Nanobody design against an Acidiplasma DUF835 protein

The target was a DUF835 domain-containing protein from Acidiplasma, possibly just one domain of it.

Target sequence: MGFLRIIKTDRSSINSLLSRYKIGKILISDGIILDKTVLNYNVKIQRVLTPYQLENILINSHEGSFLIVISTITLESWDTMELSVVSDLIRRMVAYGNDIVINLAGPETLNCEMIQ

Starting nanobody: DVQLVESGGGLVQPGGSLRLSCAASGRTDNIKAMGWFRQAPGKAREFVVAISPDGLESDAVSLEGRFTISRDNAKNTVYLQINSLRPEDTAVYYCASRTSGPIFTIIAADKYDYWGQGTLVTVSS

Backbone model:
Amino acid sequence: MGFLRIIKTDRSSINSLLSRYKIGKILISDGIILDKTVLNYNVKIQRVLTPYQLENILINSHEGSFLIVISTITLESWDTMELSVVSDLIRRMVAYGNDIVINLAGPETLNCEMIQ
Amino acid sequence: DVQLVESGGGLVQPGGSLRLSCAASGRTDNIKAMGWFRQAPGKAREFVVAISPDGLESDAVSLEGRFTISRDNAKNTVYLQINSLRPEDTAVYYCASRTSGPIFTIIAADKYDYWGQGTLVTVSS
């Protein structure tokens, strides 16, 4: 059994999450810009534009530990039924031993930290 | 239907602690998440913390870990432990529950189906 944590951030940085959690792959929604210091970690980075794409990436990924960063604006634009499918997938992945952290990012705070 | 009753609010000094309780009754077998929101005078309702029966925990980072949620499944009760209280924590605290929805919306107040009447926390010296 892995763990699942959802974090609402106003001021948290991606580096803080990477130092706290052992992450193999970062998935970032549209509008998220990562600081170059993320490259100091042994992580794979992939952009996600749609819930369907997120589902496909997770199904085909074997890193075992994921950080999913979604801006709240992007999340509000995504279809609820497609999000429910991804939500069910994530719960199953955690049950099979994956660790998943989801960062629900506000545009002003996280974007400022990530613009660097 | 689910009924939620908050208790434990009151007047405290800065730096103090409070423990709020939310007892759920009615169709509690269908609850998929319970959470705490707060509303200070003149402000929008704000997400604080949430917990689900399957171990999902969620919180607002701006609260700096001072707010901890826990659940007693036998009593259908969730607790909010508030430590290091500050004047800006003064608000009406609401318990809420929901019966469905994807994990991505656990912080969204409009996705919660049932709400308590609220309990007032006042922090002043």

The site combined the target's strand from L4 to K8, a hydrophobic patch including I70, L75, L83, V86 and I90, and the nearby R91. The nanobody approached mainly through CDR2 and CDR3. Numbering is sequential along each chain, rather than by an antibody scheme, and all mutations are the binder's. Every structure and binding outcome here was computed, and none was measured.

The first mutant was L56F/D59Y in CDR2. L56 had touched target L4 and I6, while D59 had a salt bridge to target R5 and a backbone bond to K8. The modelled interaction got stronger, making this the baseline. F56 reached target M1, Y59 lay against target I6, and binder S58 gained backbone pairing with L4, which may have offset the lost bonds.

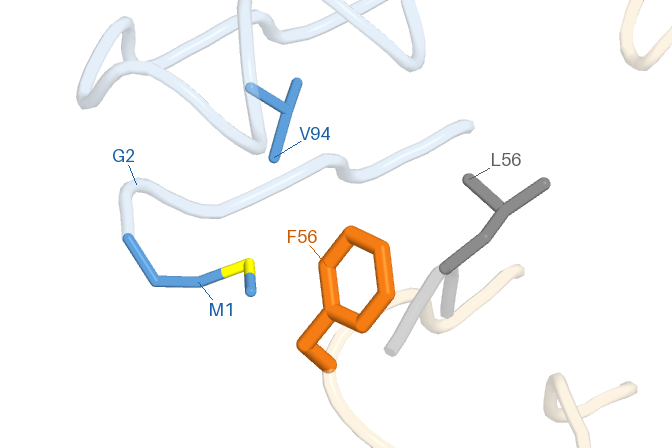
L56F near target M1 and V94, with the old binder overlaid on the new pose (old side chain gray, new orange, target blue). Throughout, dashed lines are the polar contacts of just the one model drawn; the description keeps to bonds found in a majority of the models.

S58K/F104W/I107D changed a serine bonded to the target strand, a phenylalanine in the hydrophobic patch, and an isoleucine touching target K8 and L104. Predicted affinity fell sharply, and no reliable pose emerged. Tryptophan's bulk or either new charge could have been responsible.

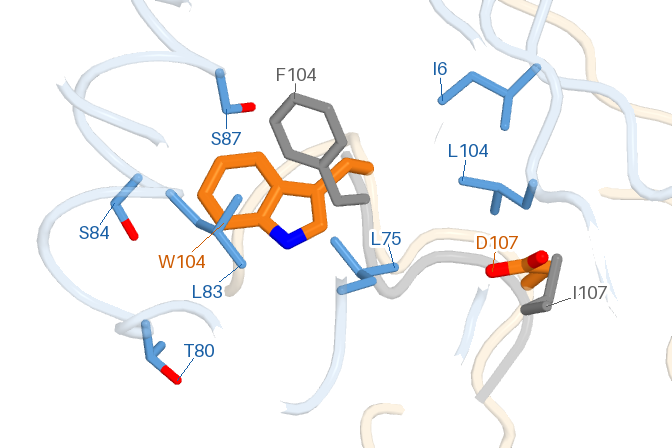
F104W/I107D overlaid on the earlier pose, near target I6, L75 and L83.

In S58V/Y59D/I106M, S58 had paired with target L4 and I6, and the other two residues had touched I6. This combination was expected to enhance affinity and became the baseline. The pose shifted: D59 took over the backbone pairing, V58 packed against L4 and I6, and binder D54 regained a salt bridge to target R91. M106 made no lasting contact. Valine plausibly suited the strand's nonpolar side chains.

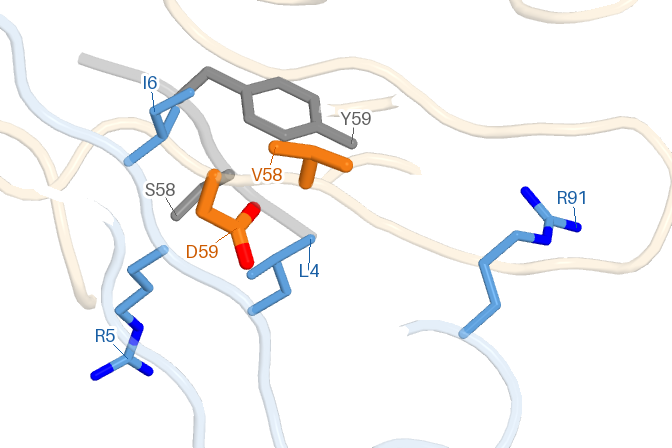
S58V/Y59D beside target L4, R5 and I6.

F56G/P102T/F104H replaced residues touching, respectively, target L4, R91 and V94, target L83, and the patch. The modelled interaction became much weaker, without a dependable pose. All three mutations gave up nonpolar surface, a likely cause.

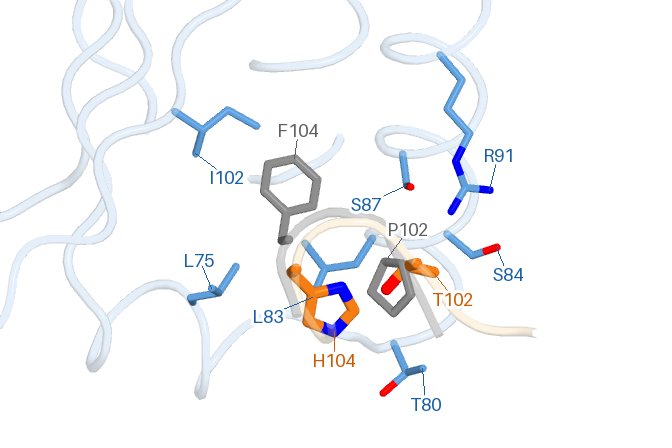
P102T/F104H near target L75, L83 and S87.

D59E/F104S altered the strand-pairing aspartate and the ring in the patch. A large loss of affinity was predicted, and the binder could not be placed with confidence. Glutamate retains the charge and backbone groups, so the small, polar serine was the likelier culprit.

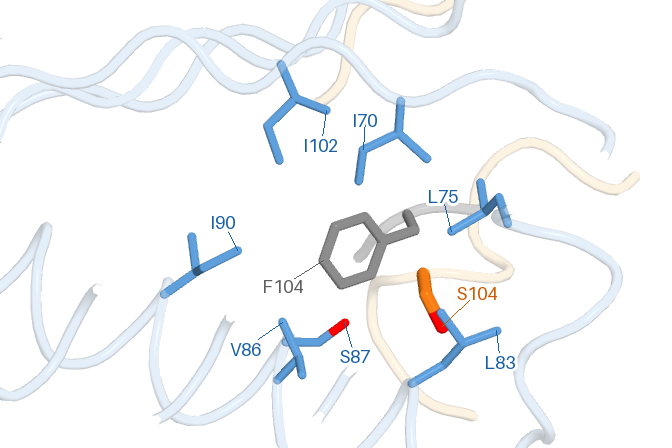
F104S among target I70, L75 and I90.

S52L/P102I changed a serine that only grazed target R91 and a proline resting on target L83. The modelled interaction strengthened, and both mutations were carried forward. L52 packed against R91, binder I102 covered target T80, L83 and S84, and binder I103 and F104 gained contacts. The larger aliphatic side chains probably filled spare room at the site's edges.

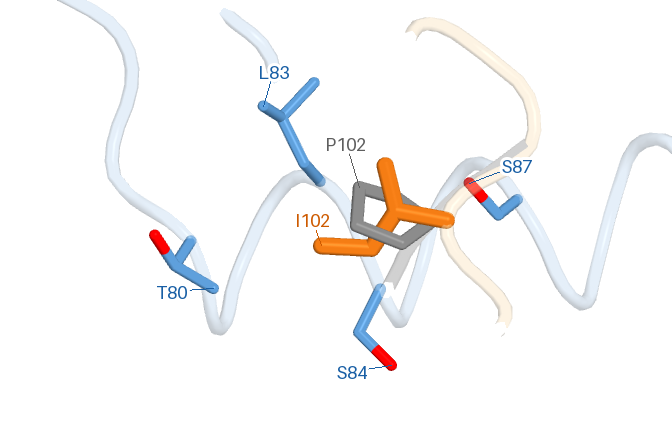
P102I against target T80, L83 and S84.

F56M/D59L replaced the ring on target L4, R91 and V94 and the strand-pairing aspartate. Predicted affinity was essentially unchanged, so the baseline stayed. M56 still touched R91 and V94, and L59 kept both backbone bonds, suggesting that the pairing did not need an acidic side chain.

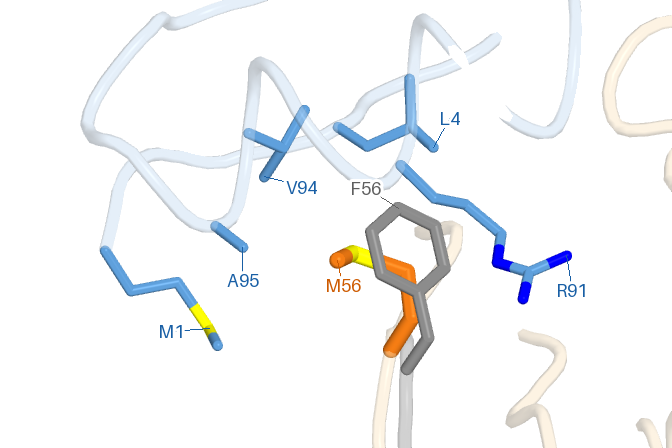
F56M near target L4, R91 and V94.

L52F/D54Y/F56Y put new aromatics at three positions that contacted target R91, with D54 supplying the salt bridge. The mutant was expected to reduce affinity greatly. F52 and Y56 still touched R91, but Y54 found no steady partner and binder D59 lost its bond to target L4. The missing charge pair or crowding may explain the loss.

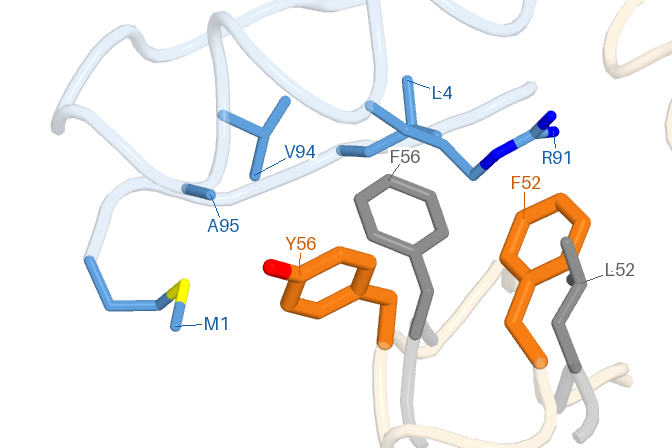
L52F/F56Y around target M1, R91 and A95.

In G101D/I102V/I103V, G101 had brushed target S87, I102 had covered target T80, L83 and S84, and I103 had touched target L4, S87, I90, R91 and I102. Computed affinity held level. D101 formed a salt bridge with R91 but sat near the like-charged target D88, and both valines reached fewer residues, so gains and losses perhaps cancelled.

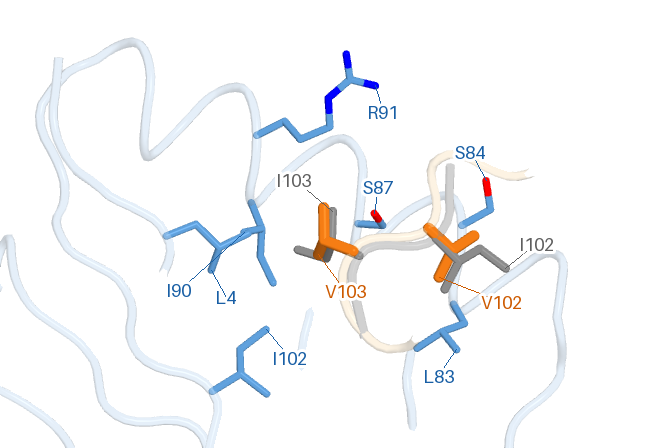
I102V/I103V near target L83, S87 and I90.

F104I/I107A shrank the residue in the patch and one lying along target I6, I7 and K8. The modelled interaction got weaker. Binder I104 retained only target L75, V86 and I90, and A107 only I6. Isoleucine apparently could not span the patch as the ring had.

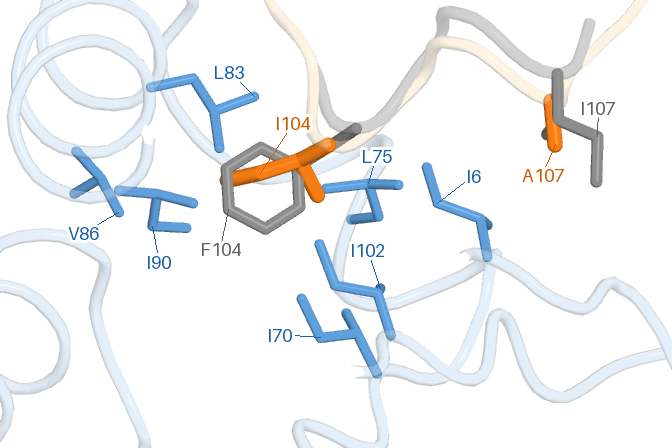
F104I/I107A near target I6, L75 and I90.

D59S/F104S put serine at the strand-pairing position and in the patch. Expected affinity dropped steeply, with no trustworthy pose. Since position 59 had tolerated leucine, the emptied patch again seemed the more probable cause.

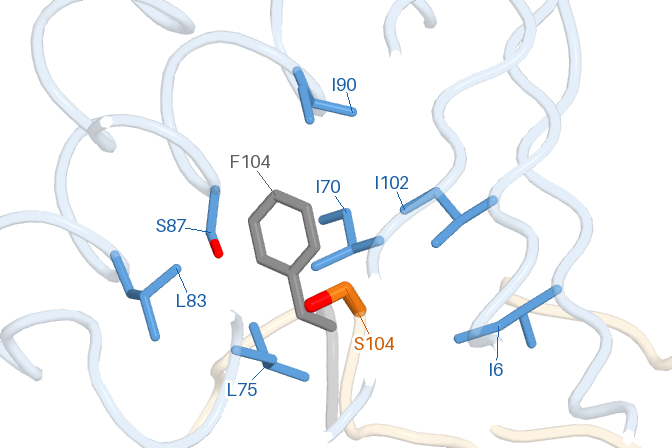
F104S overlaid on the earlier pose, near target I70, L75 and I90.

F56D/I102K introduced charges where the binder had touched target L4, R91 and V94, and target T80, L83 and S84. The result was a far weaker modelled interaction. D56 merely grazed V94, forming no salt bridge with R91, and K102 kept only S84. Charged groups were probably poor substitutes for nonpolar packing here.

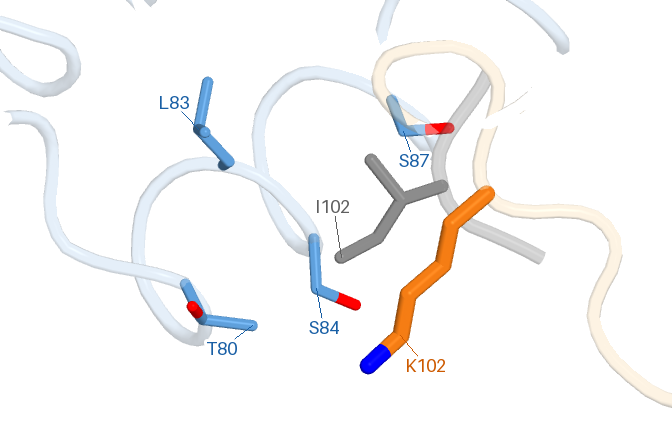
I102K near target T80, L83 and S84.

F104L/I107V replaced the ring in the patch and the isoleucine along target I6, I7 and K8. These mutations were expected to reduce affinity. Binder L104 covered much of the patch and reached target W78 but lost target L54 and I90, while V107 touched only I6. Leucine seemingly fitted less well than the flat ring.

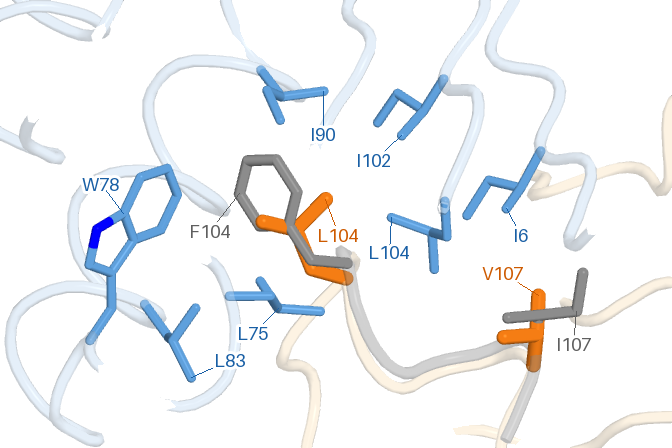
F104L/I107V near target I6, L75 and W78.

In F56Q/E57L, F56 had lain against target L4, R91 and V94, and E57 had hardly contacted L4. Predicted affinity declined. Q56 hydrogen-bonded to R91 but left L4 and V94, and L57 stayed peripheral. The new bonds apparently did not repay the lost hydrophobic contact.

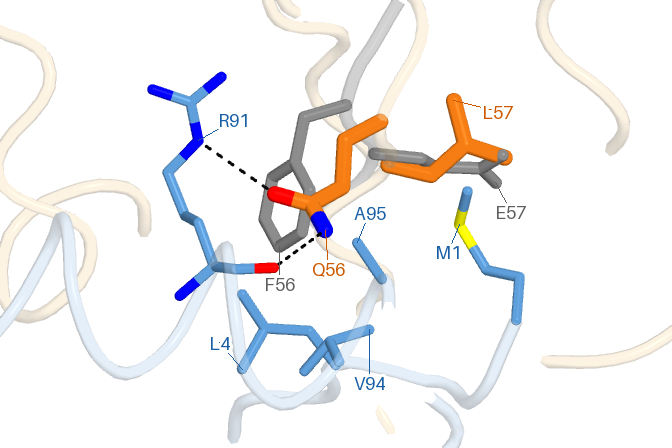
F56Q/E57L near target L4, R91 and V94.

V58F/I103V/F104Q changed the valine on target L4 and I6, the isoleucine beside target S87 and I90, and the ring in the patch. The modelled interaction weakened severely, leaving no credible pose. V103 had been tolerated earlier, which pointed to the polar glutamine or the bulky F58.

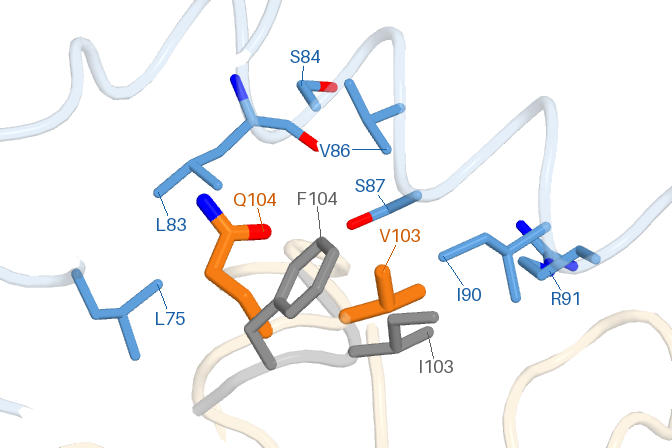
I103V/F104Q overlaid on the earlier pose, near target L83, S87 and I90.

I103V/I107A trimmed the isoleucines beside target S87 and I90 and along target I6 to K8. No real change in affinity was predicted. V103 lost I90 but kept its backbone's hydrogen bond to S87, and A107 still touched I6. This tolerance suggested that the earlier losses involving A107 or V107 came mainly from replacing F104.

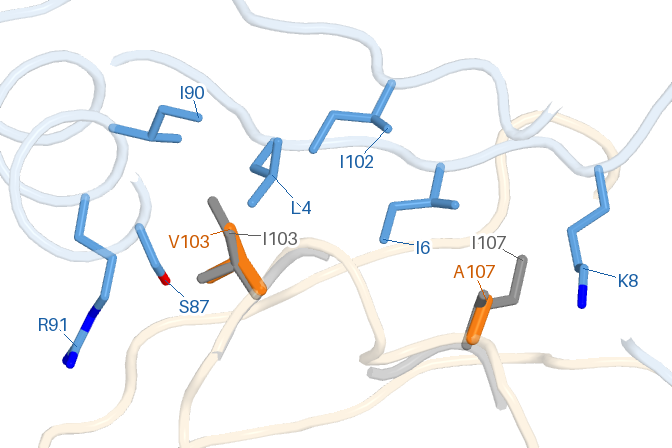
I103V/I107A near target I6, S87 and I90.

E57P/I102M altered the glutamate at the fringe of target L4 and the isoleucine on target T80, L83 and S84. The modelled interaction stayed about as strong. P57 touched target M1 and M102 kept L83 and S84, so another nonpolar side chain seemed adequate at 102.

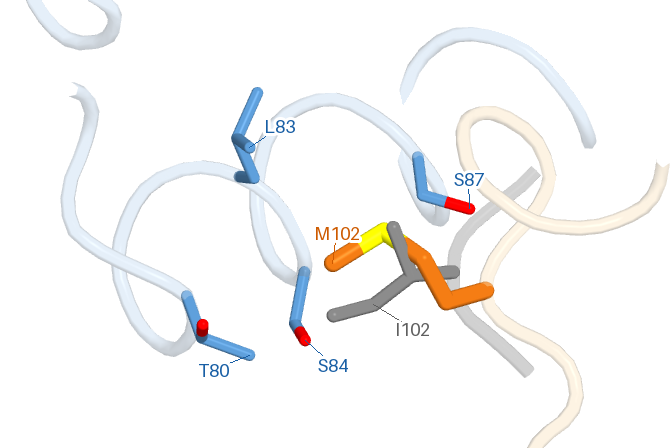
I102M near target T80, L83 and S84.

The best design overall was the baseline established by S52L/P102I, which differed from the start by S52L/L56F/S58V/P102I/I106M. Its interface was confidently modelled, and it was expected to bind far more strongly than the starting nanobody.

Final sequence: DVQLVESGGGLVQPGGSLRLSCAASGRTDNIKAMGWFRQAPGKAREFVVAILPDGFEVDAVSLEGRFTISRDNAKNTVYLQINSLRPEDTAVYYCASRTSGIIFTMIAADKYDYWGQGTLVTVSS

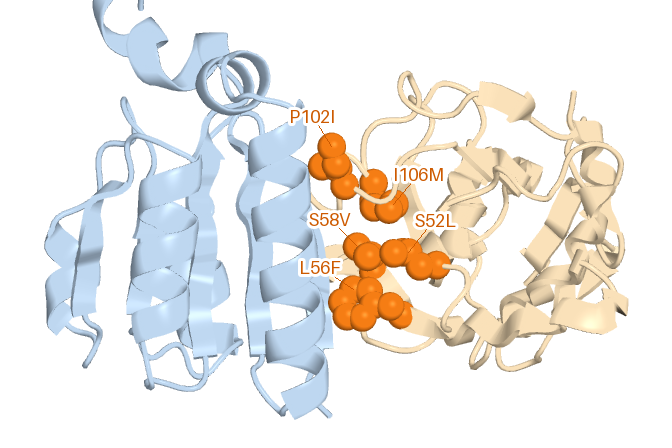
The final complex, with the target pale blue, the binder pale orange and side chains that differ from the start as orange spheres.

The predictions favored, above all, phenylalanine at binder 104, filling the patch around target I70, L75, L83, V86 and I90. Every mutant replacing it lost predicted affinity, aliphatic replacements less than polar ones or tryptophan, although none changed it alone. They also favored nonpolar side chains at binder 56 (phenylalanine or methionine, against target R91 and V94) and 102 (isoleucine, valine or methionine, against target L83), with L52 and D54 meeting target R91.

Along the target strand, the favored arrangement was V58 packing against L4 and I6, with backbone pairing from binder 59 and 61. Binder 103 and 107 tolerated smaller nonpolar residues. On these predictions, the changes to avoid were polar groups in the patch, charged or strongly polar residues at 56, lysine at 102, and a cluster of aromatics around R91 at the cost of its salt bridge.